Target, a DUF427 domain-containing protein: MRATVDGTVIAEAPESELVRIEGNWYFPPSAVAPGALSESPTPYTCPWKGPAQYWDVVTPKGTTKDGAWSYPDLMPSAVDRVGTDFAGYVAFSPGVTVSEG

Starting antibody Fv: VH: EVQLQESGPSLVKPSQTLSLTCSVTGDSITNDIWSWIRKFPGNKLEYMGYISLDGSTYYHPSLKSRISITRDTSKNQHYLQLSSVTTEDTATYYCANYEPSYWGEGTLVTVSA VL: DIVLTQSPATLSVTPGDSVSLSCRASQSVQYTLHWYQQKSHESPRLLIKYADELDSGIPSRFSGSGSGTDFTLSINSVETEDFGMYFCQQLLHPPSTFGGGTKLEIK

Modelled complex:
């Protein structure tokens, strides 16, 4: 599985290392290319996952505002509901292409 | 199989409080997020709010001064209270889970003098 | 609030026709768009969750596509039990909102 923006691979991992939640693939933080994410102040709180951290996706060709998000501080019930701890895993907005690779 | 059933009055007078009960069978209400949704005449649907897994609530901003969603885990029920109703609150009221993927049968509530 | 605009308002078809229903969001809802069917005298039924995931027990003639602001529900070869109302819903940006619906009716 790969996440790409304008031909640049910004995350890659085997599907077995990803978590599928609410239609989104969540990549382990170790799978994300160094320097590809810059903190965004965009606020969002999921009712069952907790506060989200949005990220701008940065490549040599440009920046995709709020192109990714993660949940660094998961609610304990969120781990129980999903069946695995995905704190800090990174999901991508539609401006980033996620595909089998 | 999870099933949801609304109960409560079908007629409420203006300025009164509308109170509805959702009875859940087939699963514990502690395992999901539970919501109320209403459908007005003319097919307009409104997501009124929910009670989350930890008991915290979210309410539609237009309703936040009048709405209360609570639950009783020992009875496996959750509740809607809507105060100070007007004829504009006439609708079919559904209890549901979060998405929702489960819907109750719905109950028509008419607000009339 | 996010406004969801469904088109057409009414779609008159003969069983066996294939159709597409549109839902357009006033701002991006990413993939968090669901489709519901409501037949006369019944409660809404979830068909498609998260833009393109078929809910359990829904016939494969239903499919969903789209992301961001533009979404489509497709019905391949409409059957007589498919007539009724279809609603889209976004569940990303509180408050969650529904479209005004598309009525699928027999020609």
């Amino acid at each position: 599985m790969r996440a790409t923006v304008d031909g640049t691979v910004i995350a890659e991992a085997p599907e077995s290392e990803l978590v599928r939640i609410e239609g989104n693939w969540y990549f382990p933080p170790s799978a994300v290319a160094p320097g590809a994410l810059s903190e965004s102040p965009t606020p969002y709180t999921c009712p069952w996952k907790g506060p989200a951290q949005y990220w701008d996706v940065v490549t040599p060709k440009g920046t995709t505002k709020d192109g990714a998000w993660s949940y660094p501080d998961l609610m304990p019930s969120a781990v129980d509901r999903v069946g695995t701890d995905f704190a800090g895993y990174v999901a991508f907005s539609p401006g980033v292409t996620v595909s089998e690779g | 199989e999870v099933q949801l059933q609304e109960s409560g009055p079908s007629l409420v007078k203006p300025s009164q409080t509308l109170s509805l009960t959702c009875s859940v069978t087939g699963d514990s209400i502690t395992n999901d997020i539970w919501s109320w949704i209403r459908k007005f005449p003319g097919n307009k649907l409104e997501y009124m709010g929910y009670i989350s897994l930890d008991g915290s609530t979210y309410y539609h901003p237009s309703l936040k001064s009048r709405i209360s969603i609570t639950r009783d885990t020992s009875k496996n029920q959750h509740y809607l209270q809507l105060s100070s109703v007007t004829t504009e609150d006439t609708a079919t009221y559904y209890c549901a889970n979060y998405e929702p993927s489960y819907w109750g049968e719905g109950t028509l509530v008419t607000v009339s003098a | 609030d996010i406004v969801l605009t469904q088109s057409p308002a009414t779609l008159s078809v003969t069983p066996g026709d294939s159709v597409s229903l549109s839902c357009r969001a006033s701002q991006s809802v990413q993939y968090t768009l669901h489709w519901y069917q409501q037949k006369s005298h019944e409660s809404p039924r979830l068909l498609i969750k998260y833009a393109d995931e078929l809910d359990s027990g829904i016939p494969s003639r239903f499919s969903g596509s789209g992301s961001g602001t533009d979404f489509t529900l497709s019905i391949n070869s409409v059957e007589t039990e498919d007539f009724g109302m279809y609603f889209c819903q976004q569940l990303l940006h509180p408050p969650s909102t529904f479209g005004g619906g598309t009525k699928l009716e027999i020609k």

The site comprised target loop residues Glu22, Gly23, Tyr44, Pro47, Trp48, Met75 and Pro94, strand residues Arg20, Asn24 and Trp69, and helical Ser77 and Arg81. Antibody residues are marked VH or VL and numbered sequentially along each chain; unmarked residues belong to the target. All structures and binding effects were computed, not measured.

Initially, VH lay against Pro47, Trp48 and Ser77, with VH Asp32 and VH Glu99 forming salt bridges to Arg81. VL covered Glu22, Gly23, Tyr44, Trp69 and Pro94, and VL Glu53 paired with Arg20. Each mutant was built on and compared with the running best, and was set aside unless stated otherwise.

Binding-wise, the first mutant, VH S52T and Y98Q with VL L92Y, was predicted to be severely impaired. VH Ser52 had hydrogen-bonded to the Pro47 backbone, VH Tyr98 had packed against Pro47 and Trp48, and VL Leu92 had held Tyr44 through packing and a backbone hydrogen bond. The mutant could not be placed reliably, leaving the cause unresolved.

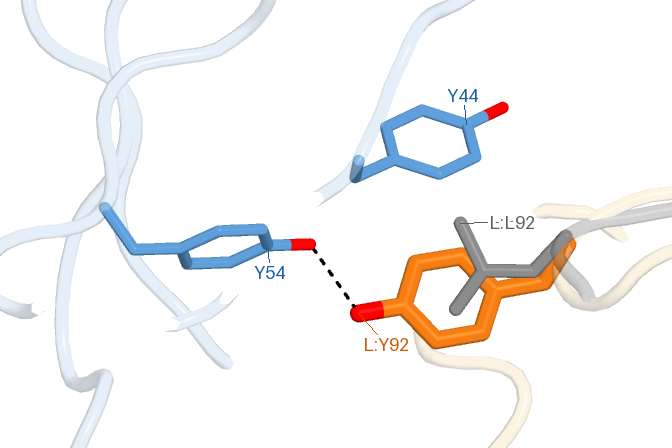
VL L92Y near Tyr44 and Tyr54, with the old side chain gray, the new one orange and target residues blue. The close-ups each come from a single predicted structure, whose polar contacts are dashed; the discussion ignores those that don't recur across predictions.

Predicted binding after VH D32E, S52R and D54S with VL Y50P was much weaker, and no dependable complex emerged. VH Asp54 had only grazed Met75, but VL Tyr50 had lain against Glu22 and Gly23 and hydrogen-bonded to the former. Proline could hardly replace that ring, and the substitutions at VH 32 and 52 may also have disturbed the polar links to Arg81 and Pro47.

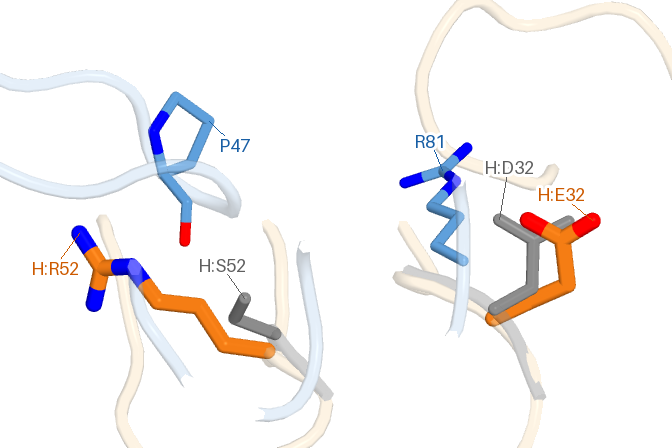
VH S52R and D32E with Pro47 and Arg81, overlaid on the earlier pose.

The computed effect of VH S52T alone was favorable. Serine's hydrogen bond to the Pro47 backbone gave way to packing against that residue, perhaps helped by threonine's extra methyl group. The gain came although VH Glu99 now approached the like-charged Glu22. This mutant became the running best.

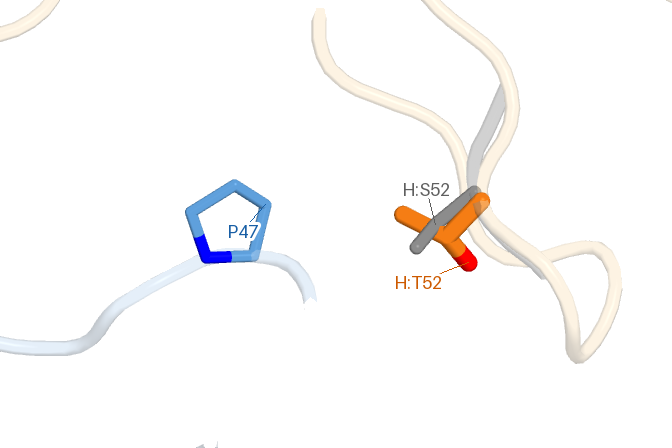
VH S52T beside Pro47.

Binding-wise, the mutant combining VH I33L and Y50F with VL Y31I was predicted to be greatly improved. VH Leu33 kept the Trp48 contact and also reached Arg81, while VH Phe50 stayed on Pro47 without the hydroxyl. VL Ile31 lay against Gly23 and Asn24, whereas tyrosine had contacted Pro94. Elsewhere, VH Leu53 gained Arg81, VH Tyr58 settled on Pro47 as VH Thr52 and VH Tyr98 drew away from it, and VH Glu99 no longer crowded Glu22. Better nonpolar fit and less repulsion plausibly contributed, though no substitution could be credited individually. All three were carried forward.

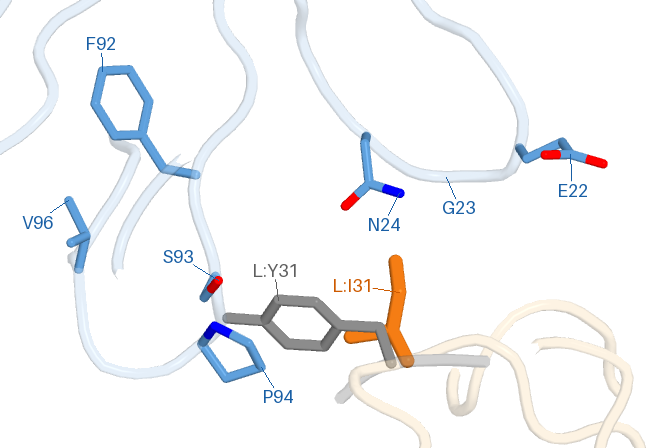
VL Y31I among Glu22, Gly23, Asn24 and Pro94.

Modelled binding after VH T52N was about the same. Threonine had by now only brushed Pro47, whereas asparagine hydrogen-bonded to its backbone and packed against Trp48. The loss of VH Tyr58 packing on Pro47 may have offset these gains, and threonine was retained.

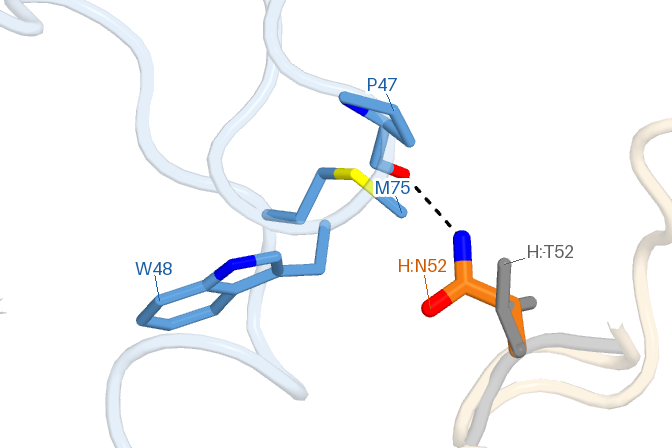
VH T52N with Pro47, Trp48 and Met75.

The predicted effect of VH D32P on binding was roughly neutral. Proline gave up the salt bridge and scarcely reached Arg81, which also lost contact with VH Leu53. New hydrogen bonds, from the VH Asn31 backbone to Arg81 and from VH Tyr58 to the Pro47 backbone, possibly compensated. Aspartate was kept, although its salt bridge appeared dispensable.

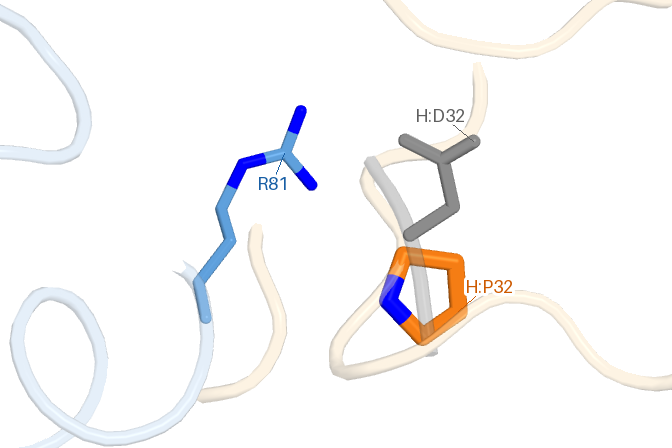
VH D32P beside Arg81.

Binding-wise, the mutant with VH L33I and Y58V and VL L92W was computed to be impaired. VH Ile33 preserved the Trp48 and Arg81 contacts, and VL Trp92 kept the hold on Tyr44 while extending to Trp69. The short VH Val58, however, largely lost Pro47, which VL Pro94 now met. VL Gln30 gained a hydrogen bond to Ser93 but stopped packing against target Pro94. Loss of the aromatic ring at VH 58 was one possible cause.

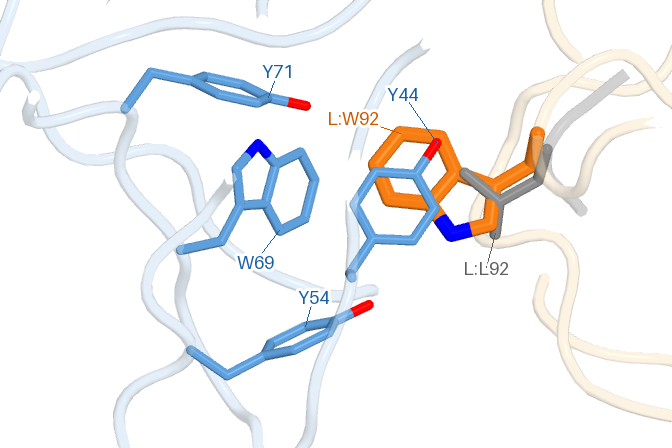
VL L92W with Tyr44, Tyr54, Trp69 and Tyr71.

Predicted binding after VH L33G and E99T with VL I31S and L92F was far weaker, with no trustworthy pose. The substitutions removed the side chain on Trp48 and Arg81, eliminated a charge partner of Arg81, and shrank the contact at Gly23 and Asn24, while adding bulk beside Tyr44. Any of these could have mattered.

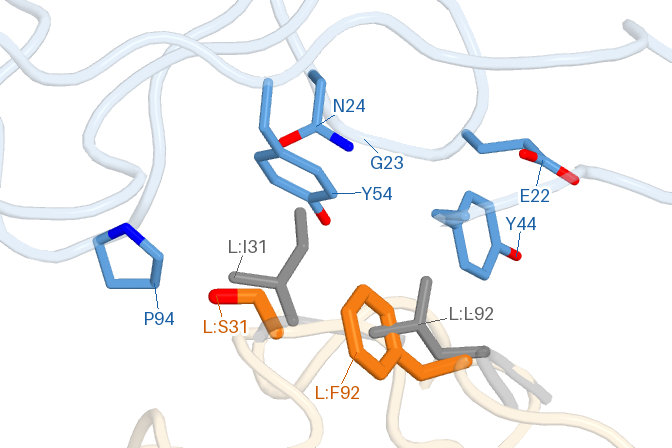
VL L92F and I31S with Tyr44, Gly23 and Asn24, overlaid on the earlier pose.

The modelled effect of VL H93E on binding was strongly detrimental. Histidine had packed against Tyr44, whereas glutamate made only marginal contact. Because this substitution stood alone, it suggested that Tyr44 was better served by a neighboring ring than by a flexible, negatively charged side chain that is costly to desolvate.

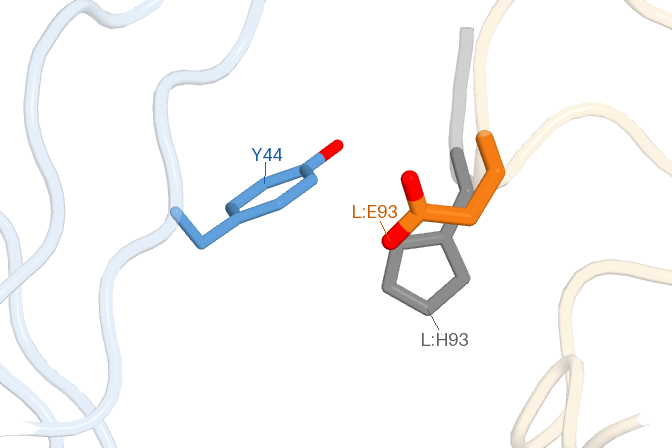
VL H93E beside Tyr44.

Binding-wise, the mutant with VH Y58P and Y98K and VL Y50R was predicted to be badly impaired, and its placement was uncertain. The three tyrosines had covered Pro47, Trp48 and the Glu22–Gly23 turn, respectively. Any attraction between the new arginine and Glu22 apparently did not make up for the combined changes.

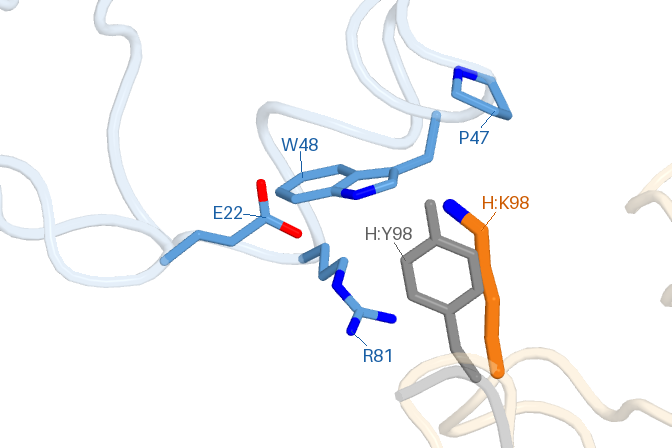
VH Y98K with Glu22, Pro47, Trp48 and Arg81, overlaid on the earlier pose.

Computed binding after VH Y58N with VL Q30L and I31N was much weaker. VH Asn58 made no lasting contact where tyrosine had covered Pro47. VL Leu30 stayed against target Pro94 but lacked glutamine's hydrogen bond to Tyr54, and VL Asn31 traded packing on Gly23 and Asn24 for a hydrogen bond to the Gly23 backbone. The new polar link seemed a poor return for the lost packing.

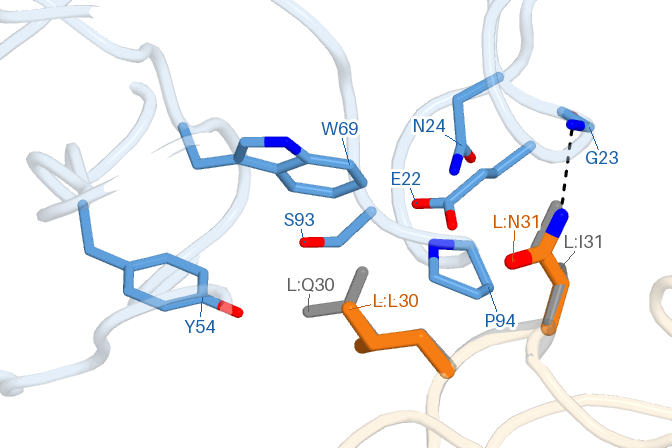
VL Q30L and I31N with Gly23, Asn24, Tyr54 and Pro94.

The predicted effect of VH L53I with VL I31T, Y50L and L92A was sharply detrimental, and no pose was well supported. VH Leu53 had rested on Ser77 and Arg81, and isoleucine changed its branching. The VL substitutions all reduced side-chain size, which probably thinned the packing over Glu22 to Asn24 and Tyr44.

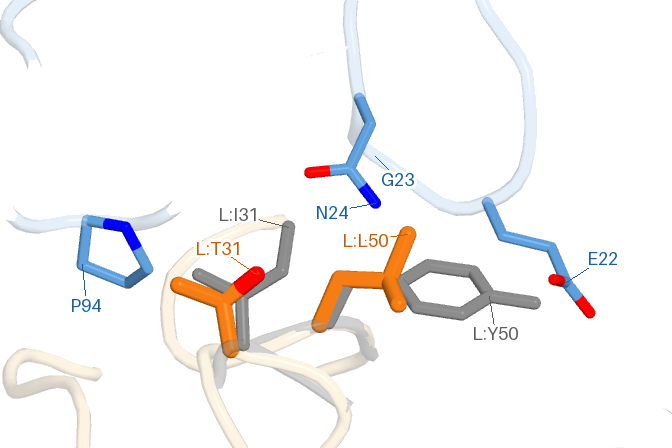
VL I31T and Y50L with Glu22, Gly23 and Asn24, overlaid on the earlier pose.

Binding-wise, the mutant with VH F50Y and Y98H and VL Y50W was predicted to be severely impaired. Rings remained at the positions that had faced Pro47, Trp48 and the Glu22–Gly23 turn, yet no convincing complex formed. Aromatic character alone thus seemed insufficient.

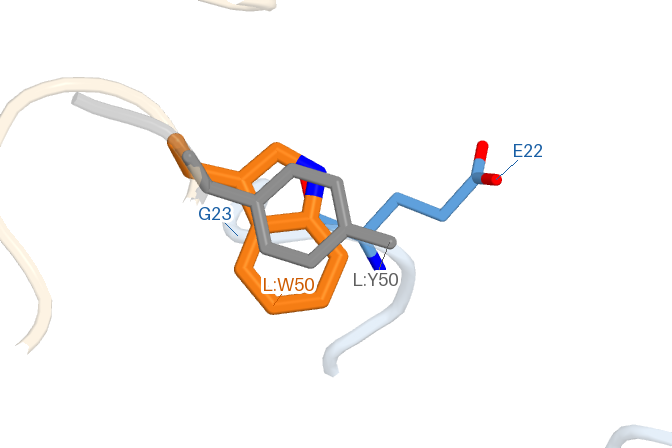
VL Y50W with Glu22 and Gly23, overlaid on the earlier pose.

Modelled binding after VH Y58W and Y98N with VL I31L and Y50F was far weaker, and the binding mode could not be established. The VL substitutions over Glu22 to Asn24 were conservative, while those in VH enlarged the ring on Pro47 and removed the ring on Trp48. Their contributions could not be separated.

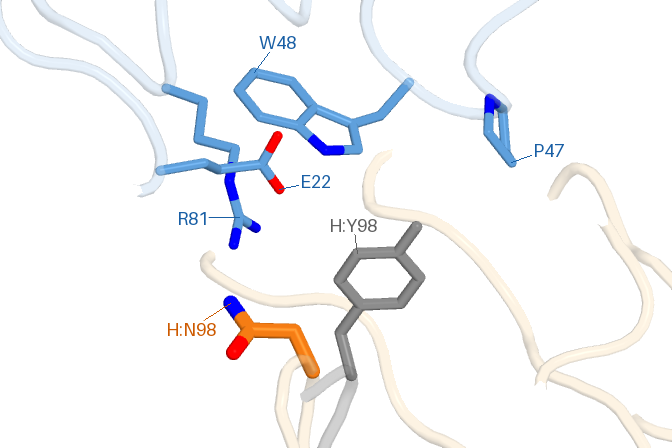
VH Y98N with Glu22, Pro47, Trp48 and Arg81, overlaid on the earlier pose.

The computed effect of VH Y98V with VL I31V and L92P was strongly detrimental, again without a reliable pose. The valines offered less surface to Trp48 and to Gly23 and Asn24. Proline, which constrains the main chain, might have disrupted the backbone hydrogen bond from VL 92 to Tyr44.

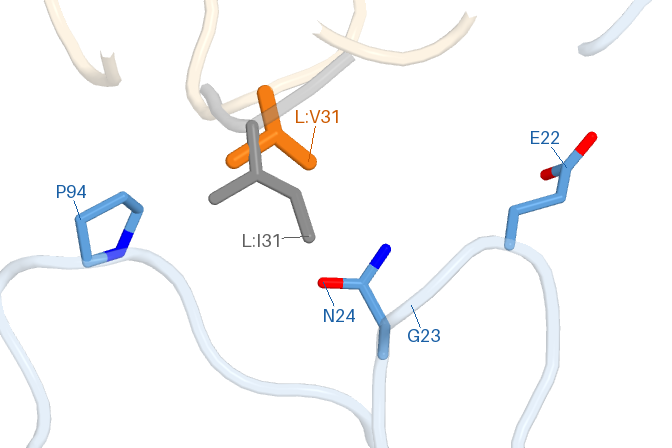
VL I31V with Glu22, Gly23, Asn24 and Pro94.

Binding-wise, the mutant with VH F50S and D54I and VL Y50E and L92Q was predicted to be greatly impaired, and it adopted a different pose. VH Ser50, VL Glu50 and VL Gln92 kept no stable contact where their predecessors had covered Pro47, the Glu22–Gly23 turn and Tyr44. VH Ile54, replacing an aspartate at the fringe of Met75, packed against Val82, Gly83 and Thr84 and formed a main-chain hydrogen bond with Val82. This new patch apparently could not replace the original anchors.

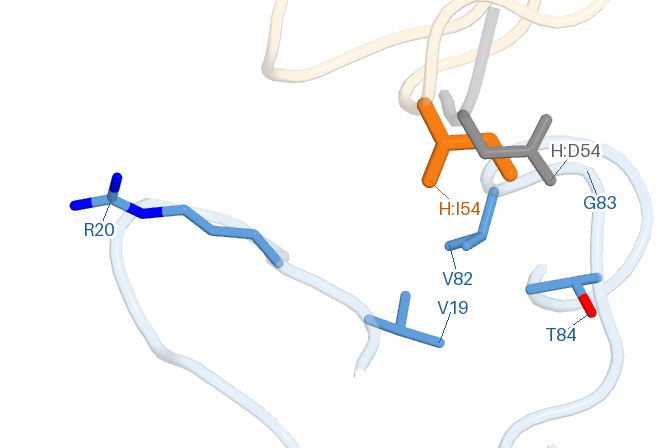
VH D54I with Val82, Gly83 and Thr84, with the earlier antibody overlaid on the new pose.

Predicted binding after VH D32Y with VL Y50T and L92V was much weaker, with no credible placement. The Arg81 salt bridge had proved replaceable in VH D32P, so tyrosine's bulk, or the shorter side chains facing Glu22, Gly23 and Tyr44, seemed likelier causes than the lost charge.

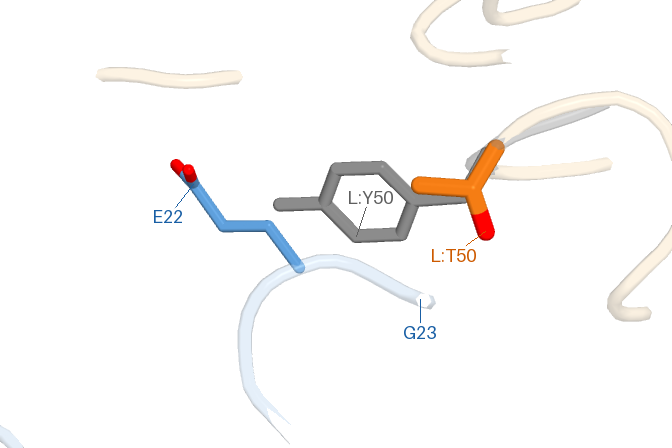
VL Y50T with Glu22 and Gly23, overlaid on the earlier pose.

The predicted effect of VH S56D with VL Q30N, T32N and S96G was favorable. VL Asn30 remained against target Pro94 but lost the hydrogen bond to Tyr54, and the other three positions had no persistent target contact before or after. VH Thr52 and VL Pro94 both gained packing on Pro47. An indirect adjustment of the loops was possible, but the contacts did not identify the substitution responsible. All four were carried forward.

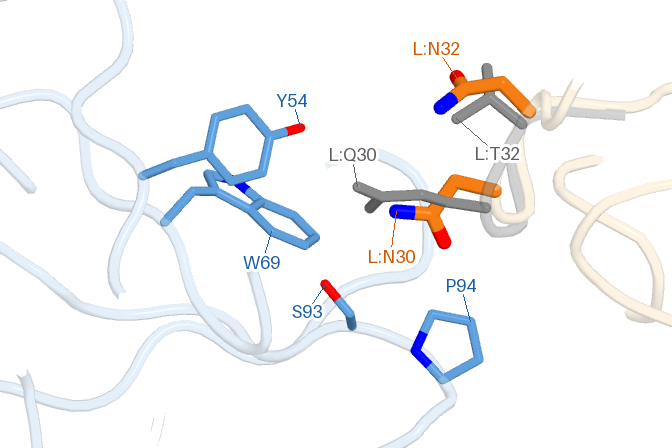
VL Q30N and T32N with Tyr54, Trp69, Ser93 and Pro94.

This mutant was the best overall, with a confidently modelled interface and far stronger predicted binding than the starting Fv. It carried VH I33L, Y50F, S52T and S56D and VL Q30N, Y31I, T32N and S96G.

Final Fv: VH: EVQLQESGPSLVKPSQTLSLTCSVTGDSITNDLWSWIRKFPGNKLEYMGFITLDGDTYYHPSLKSRISITRDTSKNQHYLQLSSVTTEDTATYYCANYEPSYWGEGTLVTVSA VL: DIVLTQSPATLSVTPGDSVSLSCRASQSVNINLHWYQQKSHESPRLLIKYADELDSGIPSRFSGSGSGTDFTLSINSVETEDFGMYFCQQLLHPPGTFGGGTKLEIK

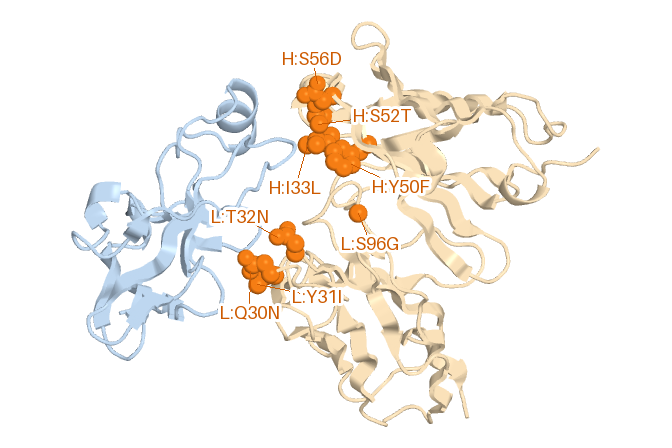
The final complex, with the target pale blue, the antibody pale orange and side chains differing from the start as orange spheres.

Overall, the predictions favored close, largely nonpolar packing on the target's loops. Pro47 was best covered by VH Phe50 and VH Tyr58, with threonine or asparagine at VH 52, and Trp48 by VH Leu33 and VH Tyr98. The stretch from Glu22 to Asn24 suited the ring of VL Tyr50 and the aliphatic VL Ile31, while Tyr44 suited VL Leu92 and VL His93. Acidic VH Glu99 and VL Glu53 complemented Arg81 and Arg20, and VH Leu53 rested on Ser77 and Arg81. The charge at VH 32 appeared optional.

The clearest single change to avoid was glutamate at VL 93. The predictions also disfavored every mutant that replaced VH Tyr58, VH Tyr98, VL Tyr50 or VL Leu92, even conservatively, although none of these positions was varied alone. They gave little support to trading established packing for additional hydrogen bonds.